The target is a DUF2383 domain-containing protein from Desulfobacter, and the binder is a nanobody, with each chain numbered sequentially from its first residue.

Target sequence: MDKKRTLKTLDQLIQLETKAVRTYDQALETVTDSVIRAQLEDLKARHADHAEQLSSEVLKMANEMIAKHWDAITSAALREPLPDCGPKIRIVANG

Starting nanobody: QVQLVESGGGLVQPGRSLRLSCAASGYISPGAMRAWYRQAPGKQRELVASISFLGGTDYADSVKGRFTISRDNGKNTVYLQMNSLKPEDTAVYYCNVEFYDYWGQGTQVTVSS

Co-folded model of the target and the binder:
């Protein structure tokens, strides 16, 4: 199993769920019908729950990756730049 | 729980740059999105930029090309580089962990000649 690819997919899904929550918040700024507002709040909460569940899976995978490199060092597996994701993140505390 | 401390705000002239930092103490799930929001007097708080664990970013249209969010997971710190500042960027800037109600105290940025 390609844990690095799975982690990237989970990260992308979290971004999508987050954007969905923001979209429901924007809709709630203009919708006044109380029944429709309740439905939008429920959908927003479901997307937020999905983001939390996905974040838990990211934590599990991050812990597994750290455990596999335990005797090497603390978080060296996460030190590499993320060439496909974003140029501005440094994953390991190296200053 | 988690404490977030923003720093780097100040008074600057239009066209100048500032770099904000958000240091976190305590545990933040690696999957959680980190974000900068801002609130000008009399306005609602708005998203400025967000960044995922692996570096995926999103920006408000008003700041695209001028602001850059970044994170250093080893230092548990998120940054906002703000270039080509305009008077319209004047606000209190807050860092946040999305979906967790963790907010800092904010740092004032004032862009004025």
């Amino acid at each position: 199993m390609d844990k690095k690819r799975t982690l990237k997919t989970l990260d992308q899904l979290i971004q999508l769920e987050t954007k969905a929550v923001r979209t429901y918040d924007q809709a709630l700024e203009t919708v006044t019908d109380s029944v429709i507002r309740a439905q939008l709040e429920d959908l927003k909460a479901r997307h937020a729950d999905h983001a939390e569940q996905l974040s838990s899976e990211v934590l599990k995978m991050a812990n597994e990756m750290i455990a596999k490199h335990w005797d090497a060092i603390t978080s060296a597996a996460l030190r590499e730049p993320l060439p496909d994701c974003g140029p501005k993140i440094r994953i390991v505390a190296n200053g | 729980q988690v404490q977030l401390v923003e720093s780097g705000g100040g008074l600057v002239q239009p066209g100048r740059s500032l770099r904000l930092s958000c240091a976190a103490s305590g545990y933040i799930s690696p999957g959680a999105m980190r974000a900068w929001y801002r609130q000008a007097p009399g306005k609602q708080r708005e998203l400025v930029a967000s960044i995922s664990f692996l570096g995926g970013t999103d920006y408000a249209d008003s700041v695209k090309g001028r602001f850059t969010i970044s994170r250093d997971n080893g230092k548990n710190t998120v940054y906002l580089q703000m270039n080509s500042l305009k008077p319209e960027d004047t606000a209190v800037y807050y860092c946040n962990v999305e979906f967790y109600d963790y907010w800092g105290q904010g740092t004032q940025v004032t862009v004025s000649s």

Every structure here is computed, and so is every change in binding: each reflects how a structure prediction model rates a variant's interface, and nothing has been measured.

## Variant S52N

The first variant is made from the starting nanobody, which serves as the parent, our name for the best design so far. The change is in CDR2, where the binder's S52 hydrogen-bonds to the target's D11 and Q15 and also packs against Q15. N52 swaps a small hydroxyl side chain for a larger amide.

Our model suggests that S52N strongly hinders recognition of the target, so the parent stays as it is. The model doesn't settle on a dependable pose, so we can't read N52's contacts. N52 is still polar, so its extra size may be the trouble.

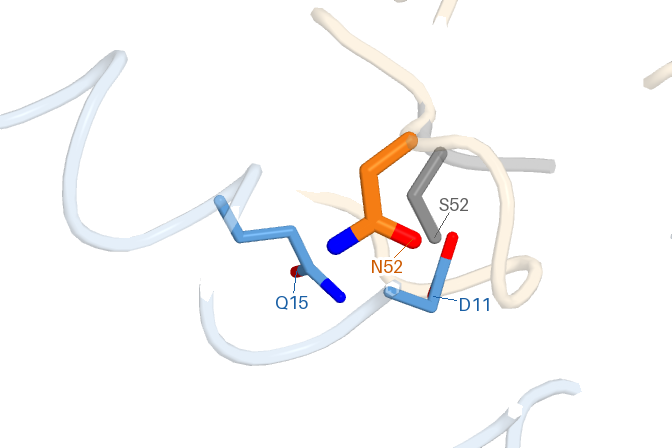
Close-up of S52N laid onto the parent's pose, with the old side chain gray, the new one orange and the target's D11 and Q15 blue. In every panel, a dashed line is a polar contact in that particular model; some don't hold up in repeat predictions, and the text doesn't count them.

## Variant S52N/L54M

Here S52N comes with a second CDR2 change, L54M. In the parent, L54 lies against the target's L7, K8 and D11, and its backbone hydrogen-bonds to D11. Methionine keeps the side chain hydrophobic but makes it longer and more flexible.

Think of S52N/L54M as a severe predicted downgrade to binding; the parent is kept. Again the modelled placement is too uncertain to give contacts. S52N alone was already predicted to do this much harm, so the pair tells us little about L54M.

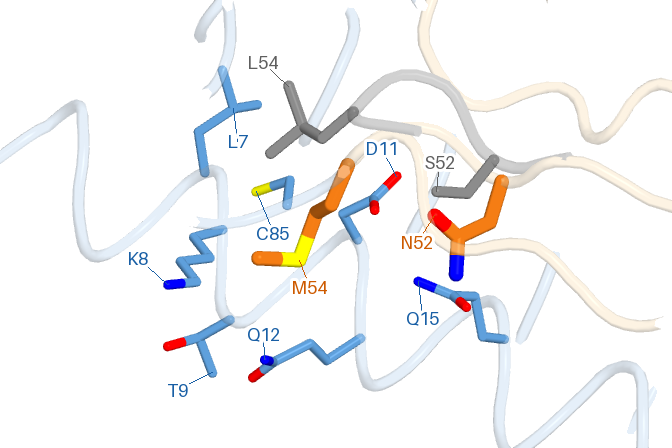
Close-up of S52N/L54M laid onto the parent's pose, with target residues including L7, K8, D11 and Q15.

## Variant E98V

Now we move to CDR3. The parent's E98 forms a salt bridge with the target's R22 and packs against T18. Valine is smaller, hydrophobic and uncharged.

Now, when it comes to E98V, predicted binding to the target gets much worse, and the parent stands. No reliable pose emerges for V98. The likely reason is charge: valine can't pair with the positive R22 as glutamate does.

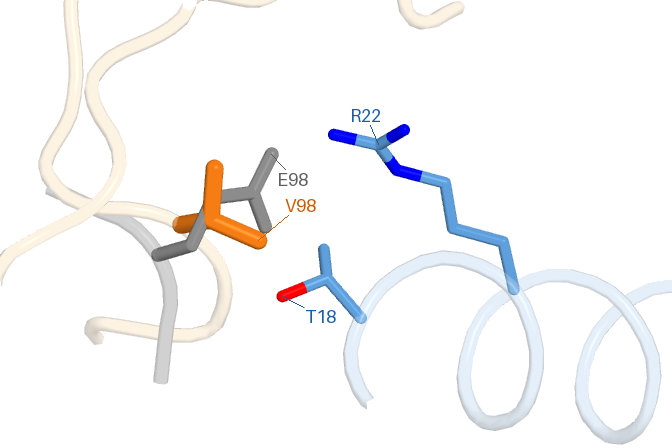
Close-up of E98V laid onto the parent's pose, with the target's T18 and R22.

## Variant L54M

This variant tests L54M by itself. As before, the parent's L54 packs against the target's L7, K8 and D11 and makes a backbone hydrogen bond to D11.

Evaluated L54M: this binder is predicted to bind about as strongly as the parent, which is kept. The pose shifts a little. M54 still packs against K8 and D11 and keeps the backbone hydrogen bond, but loses L7. One hydrophobic side chain seems able to stand in for another here.

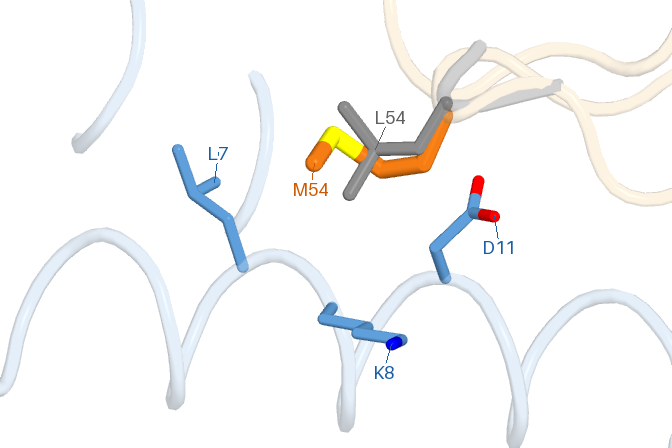
Close-up of L54M with the old binder laid onto the new pose, showing the target's L7, K8 and D11.

## Variant Y27V/S29H

Both changes are in CDR1. The parent's Y27 packs against the target's L59, while S29 makes only light contact with S55 and L59. V27 is smaller and no longer aromatic; H29 is larger than the serine it replaces.

The Y27V/S29H variant is set against the parent, and its predicted binding to the target is found to be nearly indistinguishable. The parent is retained. V27 has no steady contact with the target, but H29 now packs against S56 and L59, and the binder's F53 gains packing on V58. These gains may offset the lost tyrosine contact.

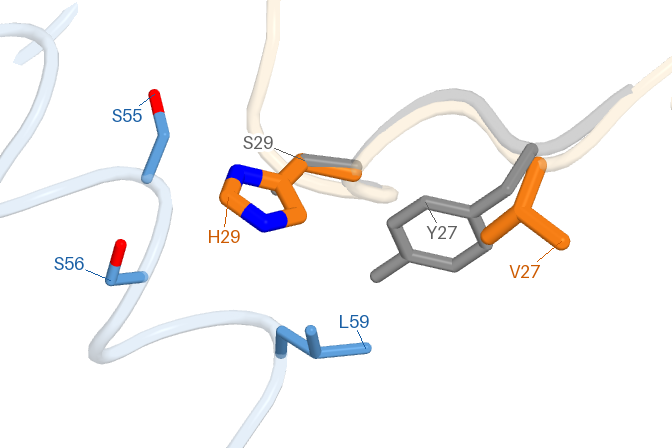
Close-up of Y27V/S29H with the target's S55, S56 and L59.

## Variant F53W/G56T

We return to CDR2. The parent's F53 makes a backbone hydrogen bond to the target's D11, and G56 lightly touches Q15. W53 is a larger aromatic, and T56 adds a side chain where glycine has none.

Our model suggests that F53W/G56T barely affects recognition of the target, so the parent remains in place. W53 keeps the backbone hydrogen bond and packs against L7 and V58, while T56 packs against Q15. Elsewhere the binder loses M33's packing on I14, S52's hydrogen bond to Q15 and D58's salt bridge with R22. The added bulk may gain about as much as the shifted pose gives up.

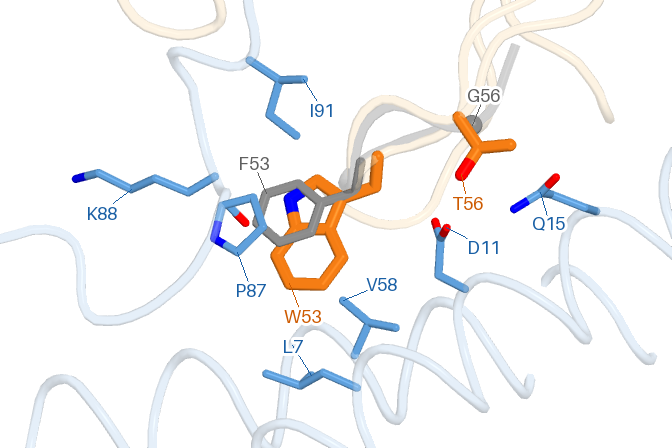
Close-up of F53W/G56T with target residues including L7, D11, Q15 and V58.

## Variant G31Y/S50L

This pair spans CDR1 and CDR2. The parent's G31 sits close to the target's I14, S55 and V58 with only light contact, and S50 hydrogen-bonds to R22. Y31 brings a large aromatic ring, and L50 is hydrophobic.

Think of G31Y/S50L as a large predicted downgrade to binding; the parent is unchanged. The model is unsure how this variant would sit, so no new contacts can be described. Leucine's side chain can't replace serine's hydrogen bond to R22, and tyrosine may crowd the tight spot at 31, but the pair doesn't tell us which matters.

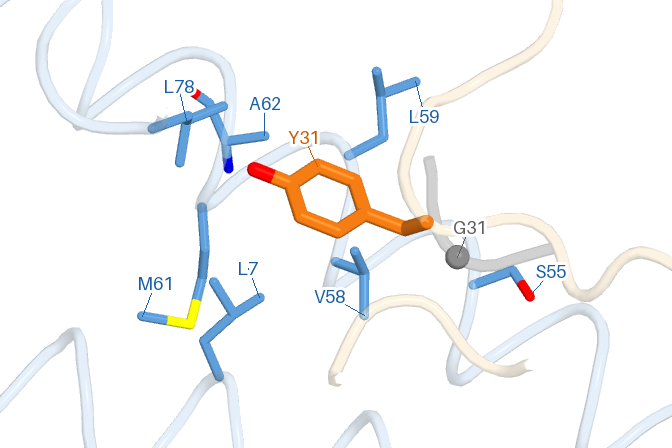
Close-up of G31Y laid onto the parent's pose, with target residues including S55, V58 and L59.

## Variant S52T/G56D

S52 is changed again, this time to threonine, which keeps the hydroxyl and adds a methyl group. The parent's S52 hydrogen-bonds to the target's D11 and Q15 and packs on Q15. The second change, G56D, puts a negative charge where glycine lightly touches Q15.

Now, when it comes to S52T/G56D, predicted binding to the target gets far worse, and the parent holds its place. The pose can't be trusted, so the new contacts stay unknown. D56 may be repelled by the target's negative D11 nearby, and T52 is bulkier than serine; the two effects can't be separated.

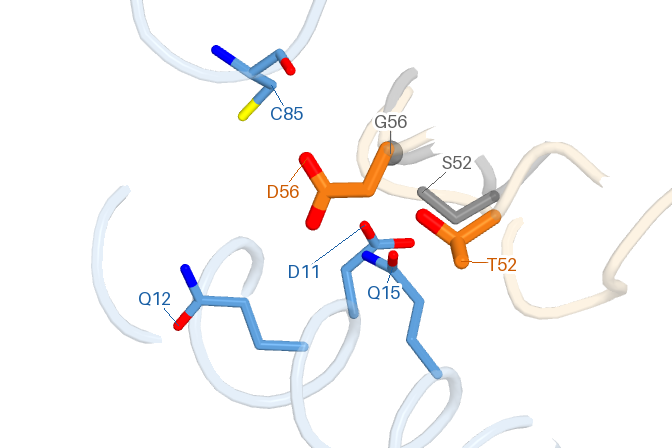
Close-up of S52T/G56D laid onto the parent's pose, with target residues including D11 and Q15.

## Variant Y27F/Y100K

One change is in CDR1 and the other in CDR3. The parent's Y27 packs against the target's L59, and Y100 only grazes E52 and S55. F27 drops tyrosine's hydroxyl but keeps the ring, while K100 introduces a positive charge.

Evaluated Y27F/Y100K: this binder is predicted to bind more strongly than the parent, and it becomes the new parent. F27 still packs against L59, K100 stays in light contact with E52, and the binder's F53 gains packing on V58. A positive lysine near the negative E52 is a plausible help, though the pair can't show which change matters more.

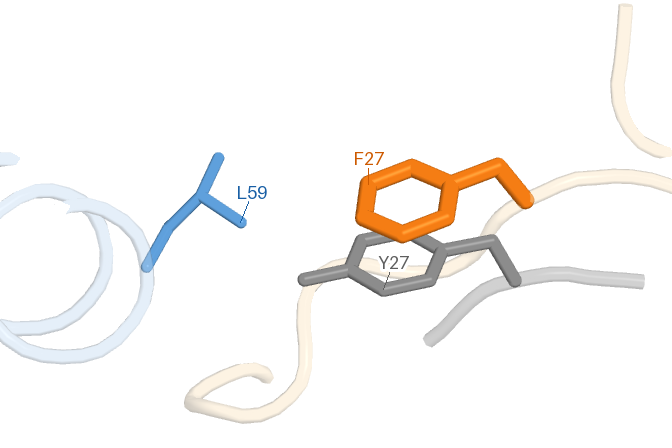
Close-up of Y27F with the target's L59.

## Variant P30E

In the new parent, P30 in CDR1 packs against the target's L59. E30 replaces this compact, nonpolar residue with a longer, negatively charged one.

The P30E variant is set against the parent, and its predicted binding to the target is found to be inferior. The parent carries on. E30 hardly touches L59, although the binder's F53 picks up packing on A62. A charged side chain probably has little to offer the hydrophobic L59.

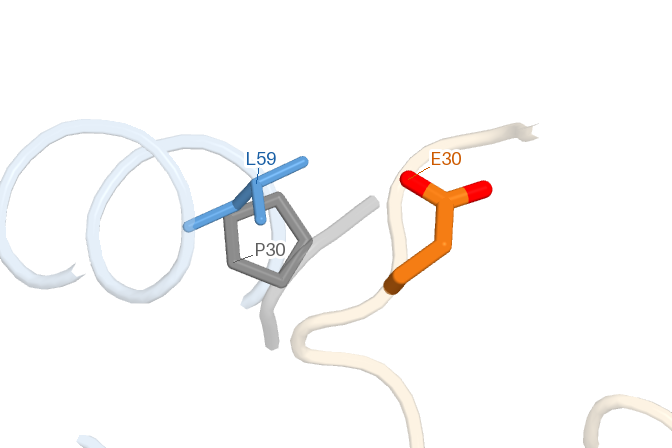
Close-up of P30E with the old binder laid onto the new pose, showing the target's L59.

## Variant I51L/F99D

I51 in CDR2 has no steady contact with the target. F99 in CDR3 is different: in the parent it packs against the target's T18, V21, A48 and A51. L51 is a close relative of isoleucine, but D99 replaces an aromatic ring with a small, charged side chain.

Our model suggests that I51L/F99D greatly hinders recognition of the target, leaving the parent as it was. No well-defined pose is available for either new residue. A charge facing V21, A48 and A51 is the more obvious suspect, though I51L isn't tested separately.

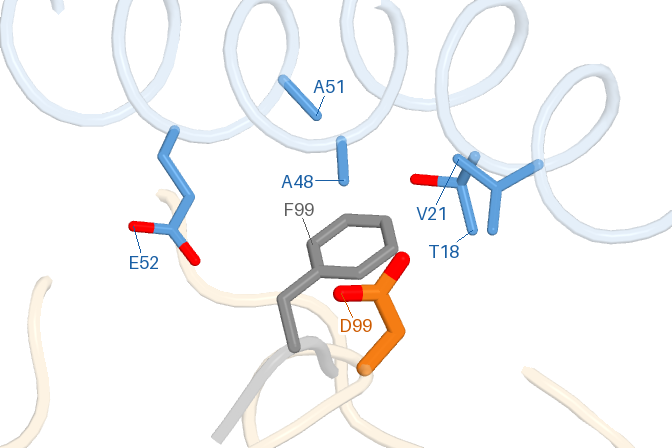
Close-up of F99D laid onto the parent's pose, with target residues including T18, V21, A48 and A51.

## Variant A32L

The parent's A32, in CDR1, only brushes the target's S55. L32 offers a larger hydrophobic side chain at the same position.

Think of A32L as a predicted upgrade to binding, and as the new parent. L32 packs against E52 and S55, and its backbone hydrogen-bonds to S55. The binder's S29 also gains a hydrogen bond to S55, while M33 loses its packing on I14. The larger side chain probably helps by covering more of the target's surface.

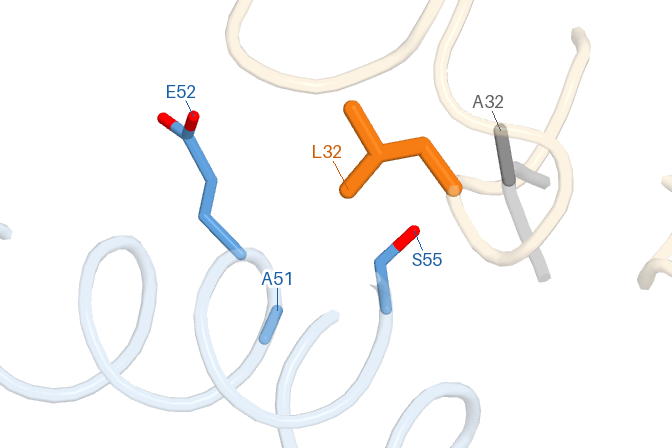
Close-up of A32L with the target's A51, E52 and S55.

## Variant F53L

F53 in CDR2 now packs against the target's V58 and I89, and its backbone hydrogen-bonds to D11. L53 stays hydrophobic but is smaller and has no aromatic ring.

Now, when it comes to F53L, predicted binding to the target gets better, and this variant becomes the parent. L53 keeps the backbone hydrogen bond to D11 but loses the steady packing on V58 and I89. The contacts alone don't explain the gain.

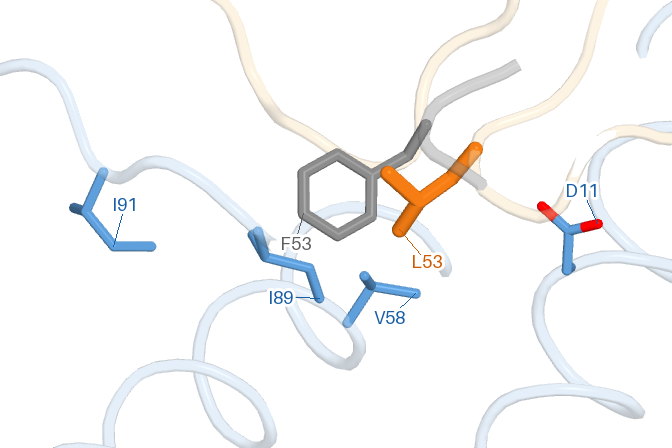
Close-up of F53L with target residues including D11, V58 and I89.

## Variant S52I/F99L

Two contact residues change together. The parent's S52 hydrogen-bonds to the target's D11 and Q15 and packs on Q15, while F99 packs against T18, V21, A48 and A51. I52 can't hydrogen-bond through its side chain, and L99 is smaller than phenylalanine.

Evaluated S52I/F99L: this binder is predicted to bind far more weakly than the parent, which stays in place. I52 packs against D11 and Q15 without the hydrogen bonds, and L99 reaches only T18 and V21. The binder's L32 also loses its packing on E52 and its backbone hydrogen bond to S55, and S50 loses its bond to R22. Lost polarity at 52 and lost size at 99 could both contribute.

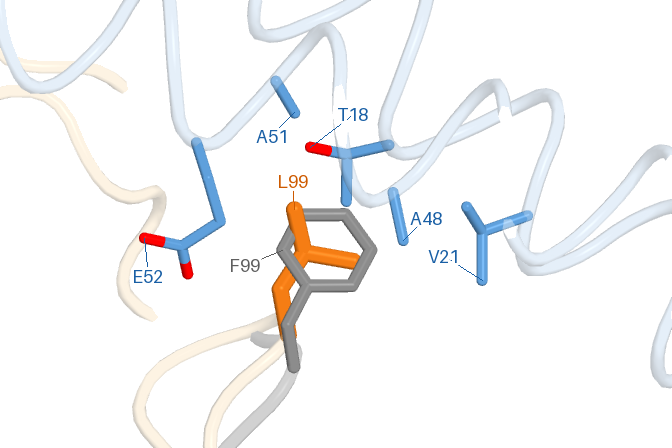
Close-up of F99L with target residues including T18, V21, A48 and A51.

## Variant L54K

L54 is changed once more. In the parent it packs against the target's L7, K8 and D11, with a backbone hydrogen bond to D11. K54 puts a positive charge at the end of a long side chain.

The L54K variant is set against the parent, and its predicted binding to the target is found to be greatly inferior. The parent is kept. The model offers no firm pose for K54. Lysine is poorly suited to packing on L7 and may be repelled by the like-charged K8, which would outweigh any attraction to D11.

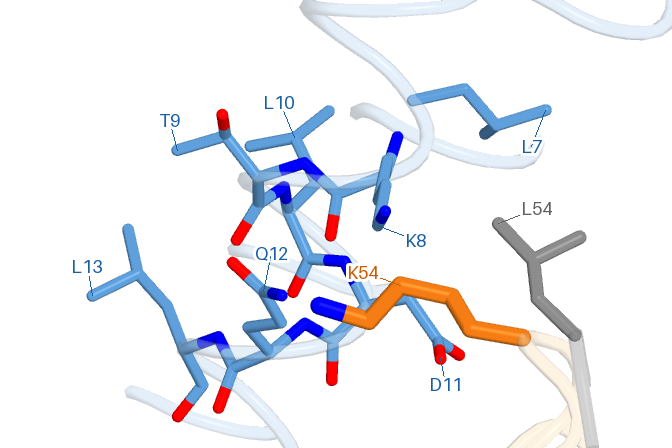
Close-up of L54K laid onto the parent's pose, with target residues including L7, K8 and D11.

## Variant M33V/K100Y

M33 in CDR1 packs against the target's Q15 and T18, and K100 in CDR3 now forms a salt bridge with E52. V33 is a shorter hydrophobic residue, while Y100 restores the starting nanobody's uncharged tyrosine.

Our model suggests that M33V/K100Y hinders recognition of the target, and the parent remains the one to beat. V33 still packs against Q15 and T18, but Y100 only lightly touches E52, and the binder's L32 loses its backbone hydrogen bond to S55. The missing charge pair with E52 is a reasonable explanation, though M33V may also play a part.

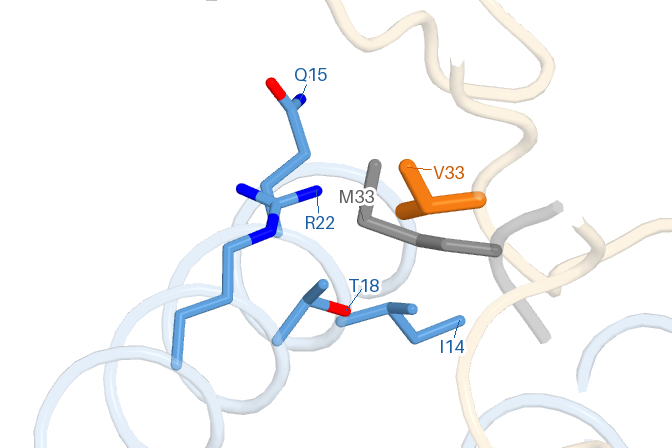
Close-up of M33V with target residues including Q15 and T18.

## Variant F27Y/G31A

Both changes are in CDR1. The parent's F27 packs against the target's L59, V92 and A93, and G31's backbone hydrogen-bonds to S55. Y27 brings back the starting residue's hydroxyl, and A31 adds one methyl group.

Think of F27Y/G31A as a major predicted downgrade to binding; the parent survives. Y27 keeps only a light touch on L59. A31 packs against S55, V58 and L59 but loses its backbone hydrogen bond, and the binder's L32 and L54 lose theirs to S55 and D11. Even a small side chain at 31 may disturb this close fit, though Y27 could share the blame.

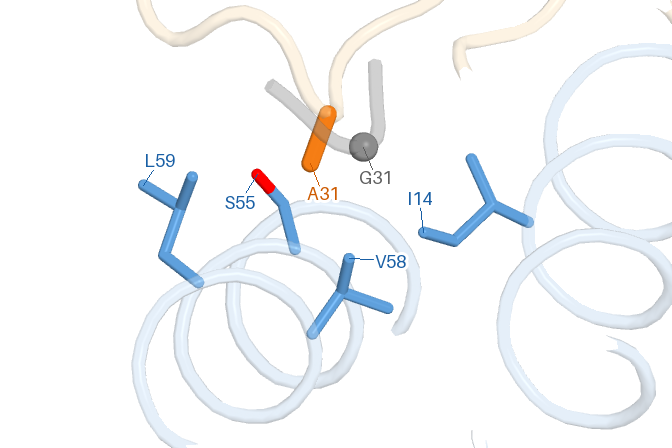
Close-up of G31A with the target's I14, S55, V58 and L59.

## Variant G31Q/L53I

G31 changes again, now with L53. The parent's G31 hydrogen-bonds through its backbone to the target's S55, and L53 does the same to D11. Q31 is long and polar; I53 is as hydrophobic as leucine but branches closer to the backbone.

Now, when it comes to G31Q/L53I, predicted binding to the target gets much worse, so the parent is final. Q31 packs on L59, and I53 keeps its bond to D11 while packing against S55, V58 and L59. The binder's Q44 even gains a hydrogen bond to E29. But G31, S29 and L32 all lose hydrogen bonds to S55, and L32 no longer packs on E52. Bulk at 31 may again be costly, but the pair leaves that open.

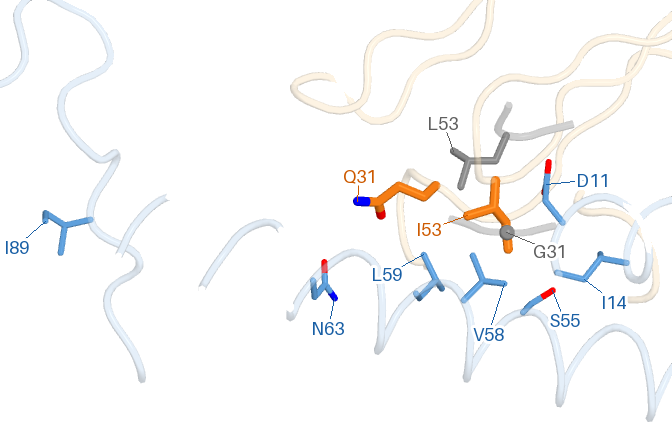
Close-up of G31Q/L53I with target residues including D11, S55, V58 and L59.

## The final design

The overall best is the F53L variant, which carries Y27F, A32L, F53L and Y100K relative to the start. It is predicted to bind far more strongly than the starting nanobody.

Final nanobody: QVQLVESGGGLVQPGRSLRLSCAASGFISPGLMRAWYRQAPGKQRELVASISLLGGTDYADSVKGRFTISRDNGKNTVYLQMNSLKPEDTAVYYCNVEFKDYWGQGTQVTVSS

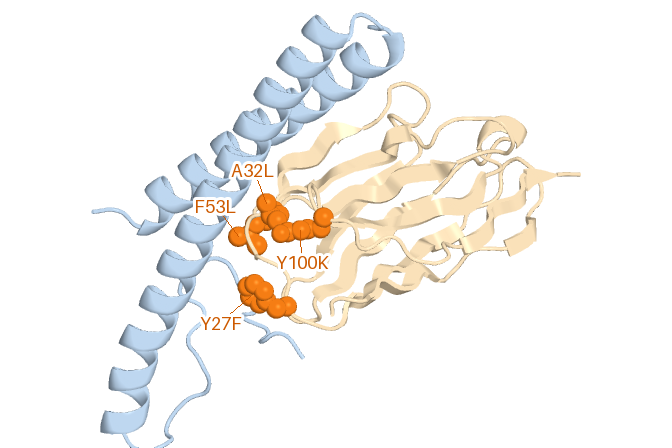
The whole final complex, with the target pale blue, the binder pale orange and the side chains that differ from the start shown as orange spheres.

## What this target wants from a binder

The predictions favor a small, polar serine at binder position 52, facing the target's D11 and Q15. Every replacement tried there comes with a large predicted loss, although only asparagine is tested alone. Position 54 wants a hydrophobic side chain against L7 and K8: methionine is tolerated, lysine is not.

In CDR3, an acidic residue at 98 suits the target's R22, and losing that charge is costly. Position 99 appears to want phenylalanine against T18, V21, A48 and A51, though both replacements came with other changes. Lysine at 100 looks well matched to E52, with the same caution.

In CDR1, leucine at 32 is favored beside E52 and S55, and proline at 30 is preferred to glutamate against L59. Phenylalanine at 27 sits well against L59, V92 and A93, but its own contribution is never isolated. Glycine at 31 is best left alone: each larger residue tried there belongs to a pair that is predicted to do much worse.

At position 53, leucine is favored over phenylalanine even though it makes fewer contacts, a reminder that counting contacts doesn't always predict the outcome. Overall, the predictions favor matching charges at R22 and E52, keeping hydrophobic side chains on the hydrophobic patches, and avoiding extra bulk where the fit is already close.